The target is ACR from Pelotomaculum: MQLMNITNGAVLAEVIRVAGDFKTRLKGLIGRTGLKDDEALIIQPCSSVHTCFMSFTIDVVFLSSELYILRTMEHMRPYRFSPIIAGSRMVVELPAGRLAATSTGVGHQLKLLVKEAL

The starting binder is a nanobody, numbered sequentially along its chain: QVQLVESGGGSVQAGGSLRLSCAASGVTDSILLWGWFRQAPGKQREFVAAILKIVNLPYYADSVKGRFTITRDNAKNTMYLQMDSLKPEDTAVYYCNANVVEGGVVRSPYWGQGTQVTVSS

Predicted structure:
Amino acid sequence: MQLMNITNGAVLAEVIRVAGDFKTRLKGLIGRTGLKDDEALIIQPCSSVHTCFMSFTIDVVFLSSELYILRTMEHMRPYRFSPIIAGSRMVVELPAGRLAATSTGVGHQLKLLVKEAL
Amino acid sequence: QVQLVESGGGSVQAGGSLRLSCAASGVTDSILLWGWFRQAPGKQREFVAAILKIVNLPYYADSVKGRFTITRDNAKNTMYLQMDSLKPEDTAVYYCNANVVEGGVVRSPYWGQGTQVTVSS
Repeated sequence: MQLMNITNGAVLAEVIRVAGDFKTRLKGLIGRTGLKDDEALIIQPCSSVHTCFMSFTIDVVFLSSELYILRTMEHMRPYRFSPIIAGSRMVVELPAGRLAATSTGVGHQLKLLVKEAL
Repeated sequence: QVQLVESGGGSVQAGGSLRLSCAASGVTDSILLWGWFRQAPGKQREFVAAILKIVNLPYYADSVKGRFTITRDNAKNTMYLQMDSLKPEDTAVYYCNANVVEGGVVRSPYWGQGTQVTVSS
């Protein structure tokens, strides 16, 4: 399964994790020093995030119901809070610097692809 | 254990319609991506349609866009594929599939048993 920026063709992640609440998100992050380069964490439902109890920086993407990027937060440090992003239905957390490395920004559209779909 | 059960297959003439159903049971966390693949005799399995459950966003293969519609009923834990304007080339075994979240990780997809769709000229 891939998370792709279909506006520019870049692959953002190939390992997908999902958290439905803060407790599940925290359990998946305990003891980690970062997200792996090919990893993405999807958070649902979500219109705001915080990085409390994290020990590393991340990139954050706020997405509409059609997966258009409404807002990005690059290199979001631990113990920070985002504003509430109107219209956000899904949030994706990526390794810090992934957005810059893929030229991914507001107005771009993402897609989840099944790798076995040809 | 996750189980996917397809129903609604059958035979129709070209231009006809069918509605496939996929009932899911044994899902402990959630379904991330829920969809349909098909396999015609002697061909590779190909993607037909899927829905991203988180935001209720459908995806379609180009060959079925405008003819097929994917929907779901959360209360019944069932996904549907409405197939309109059917063509002989739509003849295949249709498989329901789901990428399920288990322990926060997206697993390899679960597959149903398949249901035969036959479209005659």

All structures and binding outcomes here are predictions, with no experimental measurement behind them.

Problem: In the starting design, our baseline, CDR1 residue L32 touches target M1, V18 and L112. In CDR2, L52 meets target L67 and L112, I54 meets Q44 and M90, and V55 meets S65 and R89. Is L32W with L52M, I54Y and V55A a gain, a loss or neutral?

Solution: A large predicted loss. No reliable pose emerges. Tryptophan may crowd a hydrophobic patch while alanine gives up packing, but the effects cannot be separated.

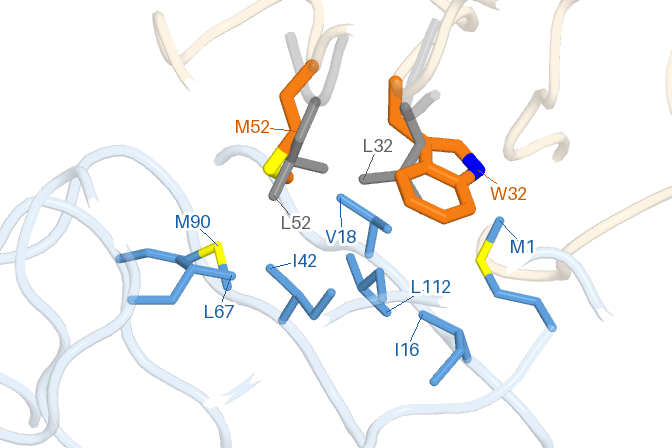
L32W and L52M on the baseline pose near target V18, L67 and L112, with old side chains gray, new ones orange and target residues blue. Only one of the repeated predictions is pictured each time, with dashes for its possible hydrogen bonds; the discussion ignores those that don't recur across predictions.

Problem: L32 rests on target M1, V18 and L112, while G104 in CDR3 makes a backbone hydrogen bond with target V18. Would the binder bind better or worse after L32F and G104D?

Solution: Worse, by prediction, and its placement is uncertain. Phenylalanine keeps position 32 hydrophobic, so the likelier cost is a charge beside the backbone bond.

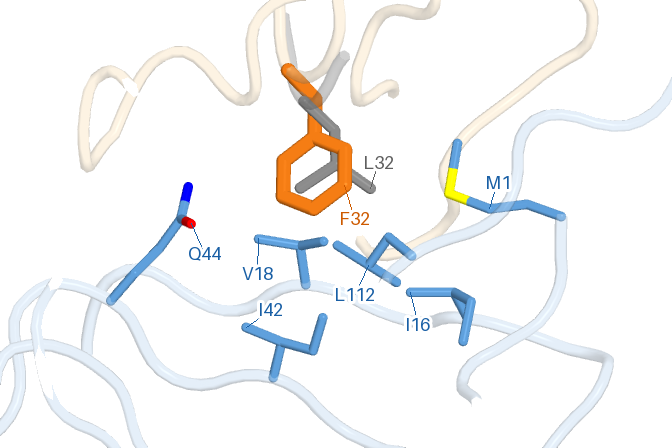
L32F beside target M1, V18 and L112.

Problem: Besides L32 on its hydrophobic patch, Y59 in CDR2 touches target K111, and in CDR3, N99 touches target M1 and V101 touches V18. Would you expect L32F, Y59E, N99Q and V101A to help engagement?

Solution: No, they should greatly hinder it. The model finds no convincing arrangement. Glutamate might have paired with the target lysine, but shrinking V101 probably sacrifices nonpolar contact.

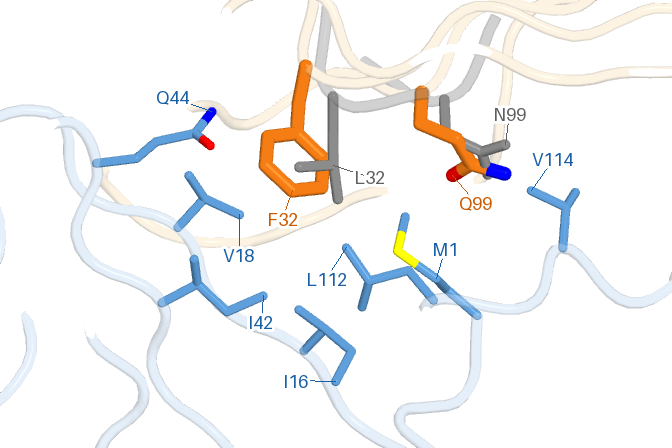
L32F and N99Q near target M1, V18 and V114.

Problem: L52 lies against target L67 and L112, and CDR3 residue V105 against target R17. Do L52Y and V105T loosen the binder's hold?

Solution: Yes, the predicted hold is much weaker, with no dependable pose. A bulky, hydroxyl-bearing ring may fit poorly between the target leucines, and threonine offers less nonpolar surface than valine.

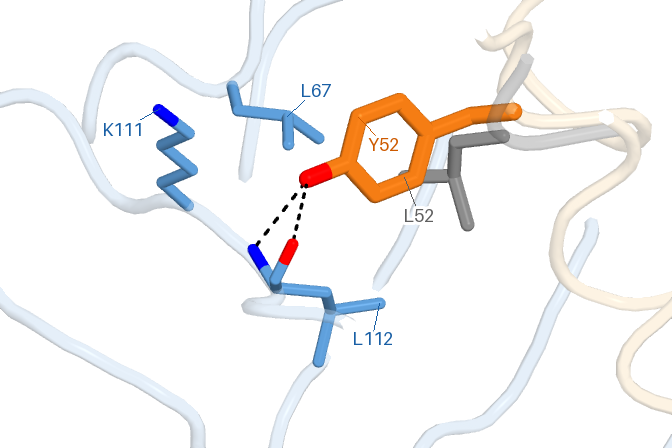
L52Y beside target L67, K111 and L112.

Problem: L33 in CDR1 touches target M1 and V114, and G104 bonds to the backbone of target V18. Label L33Y with G104A as gain, loss or neutral.

Solution: A large computed loss, leaving the pose unresolved. Alanine adds only a methyl group, so the larger, more polar tyrosine is the stronger suspect.

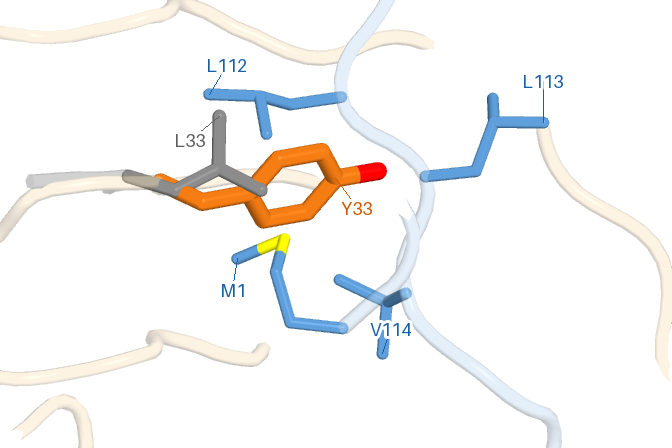
L33Y near target M1, L113 and V114.

Problem: G104 and V105 run alongside target V18 and R17, respectively. Is binding better or worse after G104I and V105S?

Solution: Worse, the prediction says, with no trustworthy contacts to inspect. Branched isoleucine may strain a bend that glycine makes easily, while serine has less tendency than valine to form a strand.

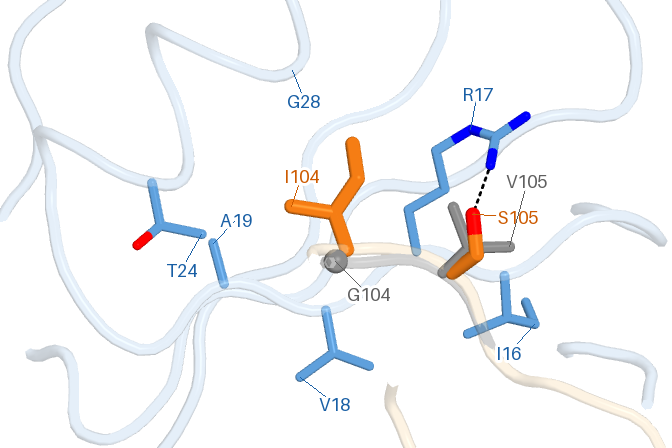
G104I and V105S near target I16, R17 and V18.

Problem: L32 covers target M1, V18 and L112, and Y59 leans on target K111. Should L32A and Y59M help the binder engage?

Solution: No, modelled engagement falls sharply and no clear docking remains. Alanine is probably too short to fill the hydrophobic space leucine occupies, though Y59M may contribute.

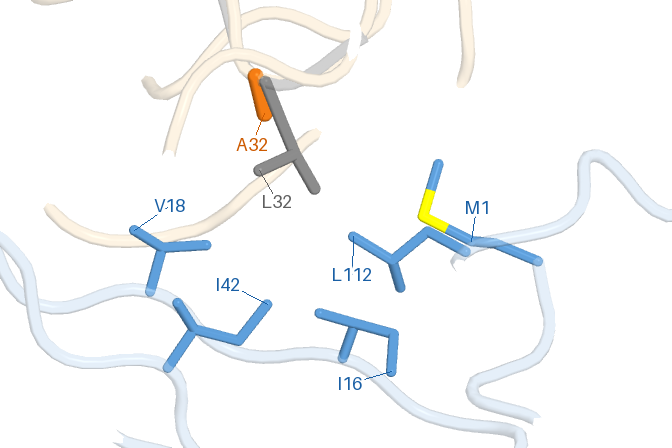
L32A on the baseline pose near target M1, V18 and L112.

Problem: N99 touches target M1. V106 in CDR3 packs against target M1 and I16 and hydrogen-bonds to the I16 backbone. May I ask whether N99Y and V106W reduce the hold?

Solution: Yes, the predicted hold drops greatly, and the binder cannot be placed reliably. Two large rings near the same methionine could crowd it and disturb the backbone pairing.

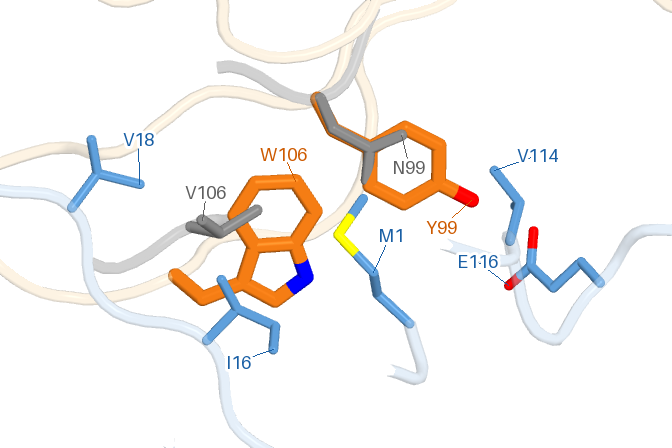
V106W and N99Y on the baseline pose near target M1, I16 and V114.

Problem: L32 and V106 share target M1, V55 touches target S65 and R89, and G104 pairs with target V18. Is the combination L32E, V55T, G104R and V106E a gain, a loss or neutral?

Solution: A large predicted loss, without a credible pose. Burying glutamates against nonpolar side chains would strip water from their charges with little compensation, a plausible cause.

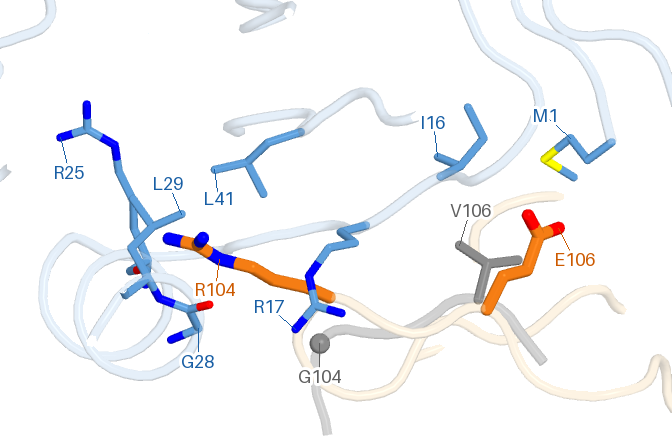
V106E and G104R on the baseline pose near target M1, I16 and R17.

Problem: L32 contacts target M1, V18 and L112, and Y59 contacts target K111. K53 in CDR2 and G103 in CDR3 make no lasting target contact. Would binding be better or worse after L32F, K53I, Y59T and G103D?

Solution: Better, as modelled, and all four mutations enter the baseline. F32 and T59 keep their predecessors' partners, while I53 and D103 still make no consistent contact. L33 loses target V114, and V55 loses target R89. Phenylalanine may fill its patch more fully, or the noncontacting mutations may shape the loops. L32F also appears in two weaker designs, so it cannot take the credit alone.

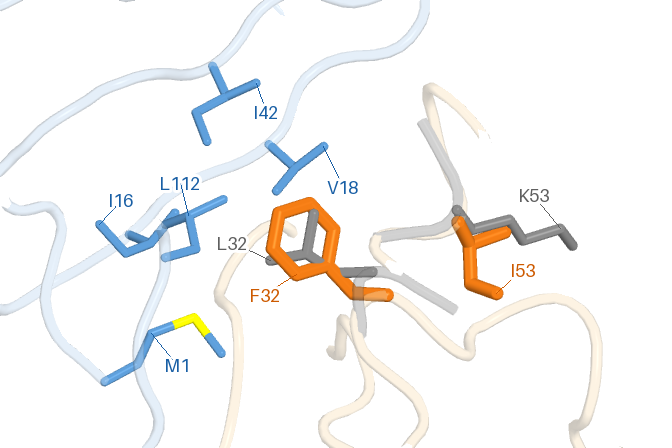
L32F and K53I with target M1, V18 and L112.

Problem: L52 touches target L67 and L112, I54 touches Q44 and M90, T59 touches K111, and V105 touches R17. Would you expect L52V, I54V, T59H and V105I to help?

Solution: No, they should hinder engagement badly. The pose becomes uncertain. Although the valines remain hydrophobic, shortening both CDR2 side chains may leave gaps against the target.

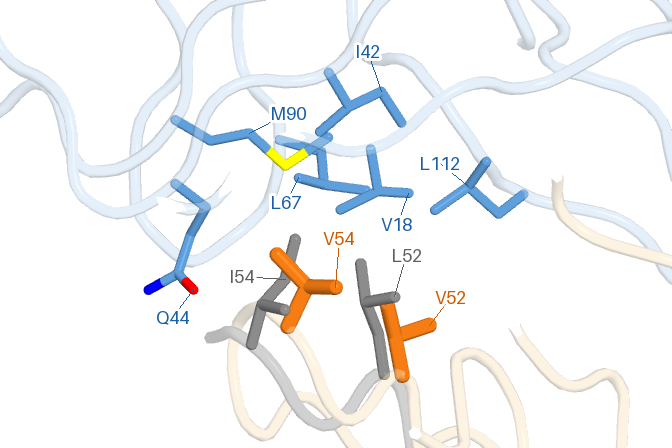
I54V and L52V near target Q44, L67, M90 and L112.

Problem: L33 contacts target M1, L57 in CDR2 rests on target E66 and L67, V105 meets target R17, and P109 in CDR3 grazes target V114. Do L33H, L57I, V105I and P109V weaken the hold?

Solution: Yes, the computed hold is far weaker, and no pose is well supported. Histidine brings polarity to a nonpolar contact, isoleucine branches differently from leucine, and losing proline may loosen CDR3. Any could matter.

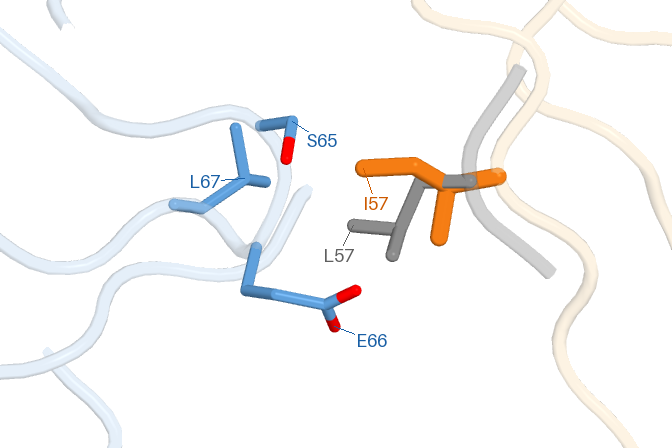
L57I beside target S65, E66 and L67.

Problem: I54 sits against target Q44 and M90, and G104 bonds to the target V18 backbone. Label I54R with G104D as gain, loss or neutral.

Solution: A large predicted loss, with no settled placement. Arginine may be unwelcome against methionine and near target R89. G104D again accompanies a decline, though it is never tested alone.

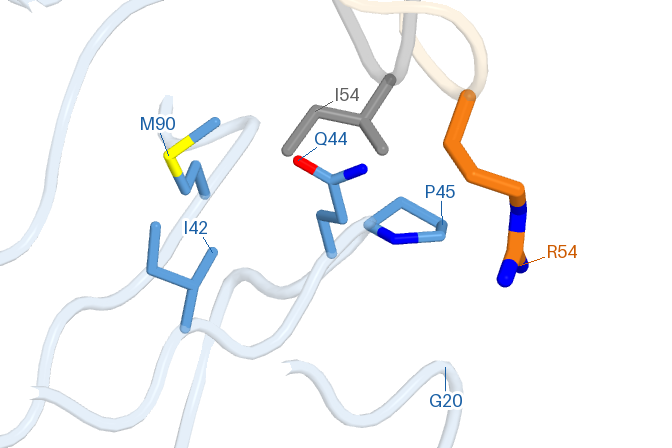
I54R near target Q44, P45 and M90.

Problem: N99 touches target M1, and P109 only brushes target V114. Does the binder bind better or worse with N99H and P109K?

Solution: Worse, according to the model. Yet H99 keeps target M1 and adds V114, and K109 forms a salt bridge with target E116. These contacts do not explain the decline. An exposed salt bridge often contributes little, perhaps less than proline's rigidity.

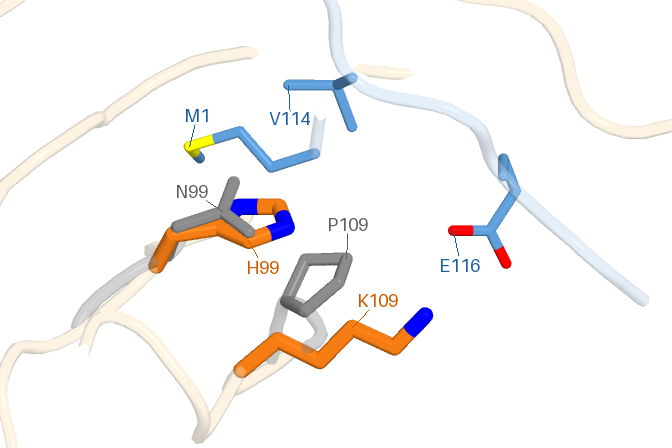
N99H and P109K with target M1, V114 and E116.

Problem: I54 contacts target Q44 and M90, while G104 pairs with the backbone of target V18. Would you expect I54Y and G104A to help engagement?

Solution: Yes, they should help, and both join the baseline. Y54 keeps target Q44 and M90 and also reaches P45 and R89, while A104 preserves the backbone bond. The broad ring plausibly suits this partly polar surface, and alanine may steady the loop. Neither is isolated. Each appears earlier in a much weaker design, so accompanying mutations or the background evidently matter.

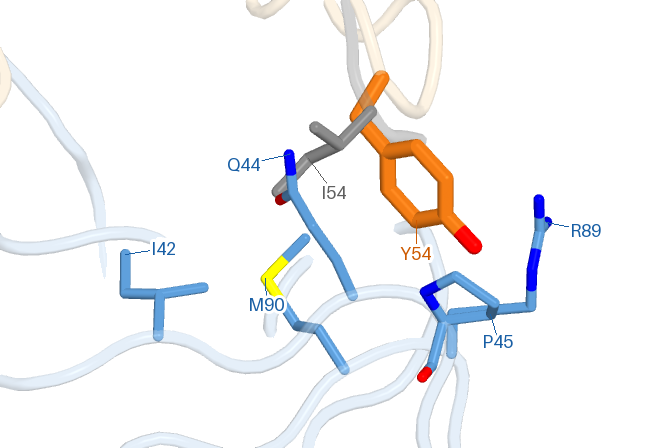
I54Y among target Q44, P45, R89 and M90.

Problem: F32 covers target M1, V18 and L112, and L52 touches L67 and L112. V55 now meets target S65, R89 and M90, and V106 lies along M1 and I16. Do F32V, L52F, V55L and V106Y reduce the hold?

Solution: Yes, the predicted hold is greatly reduced, with no reliable pose. Valine may underfill position 32 while the other side chains overfill their sites, echoing the earlier designs with large rings at 52 and 106.

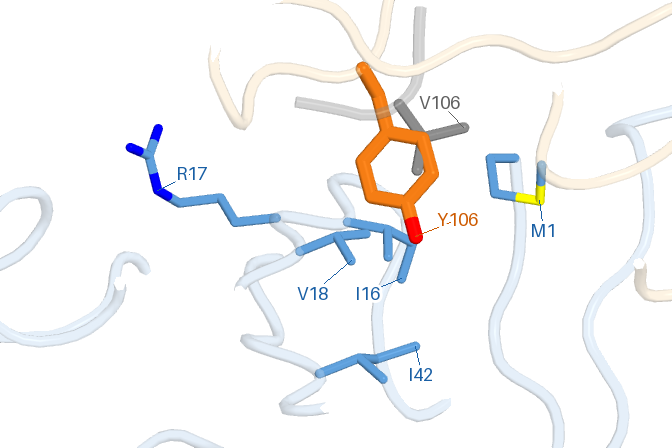
V106Y on the baseline pose near target M1, I16 and V18.

Problem: Y54 spans target Q44, P45, R89 and M90. L57 touches target E66 and L67, T59 touches K111, and V105 touches R17. Are Y54D, L57E, T59P and V105T together a gain, a loss or neutral?

Solution: A large computed loss, and the docking is undetermined. Aspartate gives up the ring's surface, glutamate may repel target E66, and proline could distort the binder's strand.

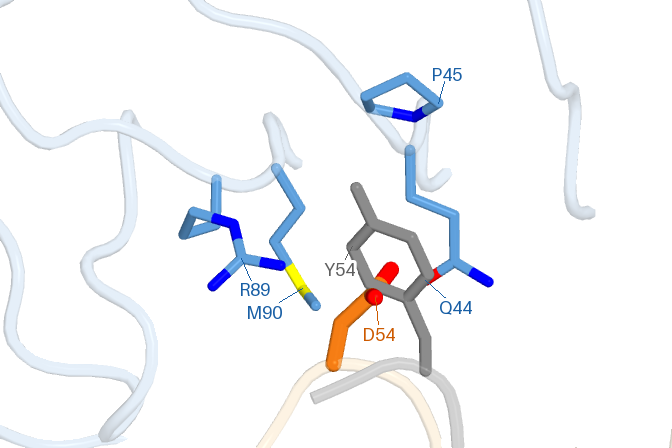
Y54D on the baseline pose near target Q44, P45, R89 and M90.

The best design carries L32F, K53I, I54Y, Y59T, G103D and G104A. Its predicted binding is far better than the starting design's, with moderate confidence in the interface. Its sequence is: QVQLVESGGGSVQAGGSLRLSCAASGVTDSIFLWGWFRQAPGKQREFVAAILIYVNLPTYADSVKGRFTITRDNAKNTMYLQMDSLKPEDTAVYYCNANVVEDAVVRSPYWGQGTQVTVSS

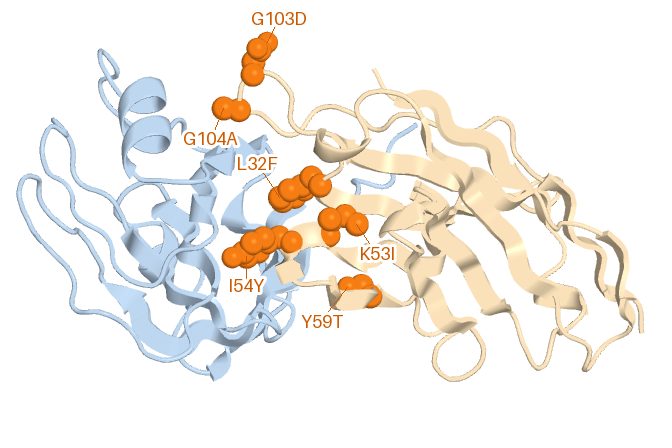
The final complex, with the target pale blue, the binder pale orange and side chains that differ from the start as orange spheres.

For this target, the predictions favor close hydrophobic packing alongside backbone pairing. Binder F32 covers target M1, V18 and L112, supported by L33 on M1 and L113, framework F37 on V114, N99 on M1 and V101 on V18. In CDR2, they favor leucines at 52 and 57 around target L67, tyrosine at 54 across Q44, P45, R89 and M90, valine at 55 beside it, and threonine at 59 against K111. In CDR3, a small residue at 104 and valines at 105 and 106 follow the target strand from I16 to V18, with backbone bonds from 104 and 106.

The predictions argue against small side chains at 32, large rings at 33, 52 or 106, and charges at 32, 54, 57, 104 or 106. An added salt bridge need not improve a design. Because every mutation comes with others, these preferences remain inferences.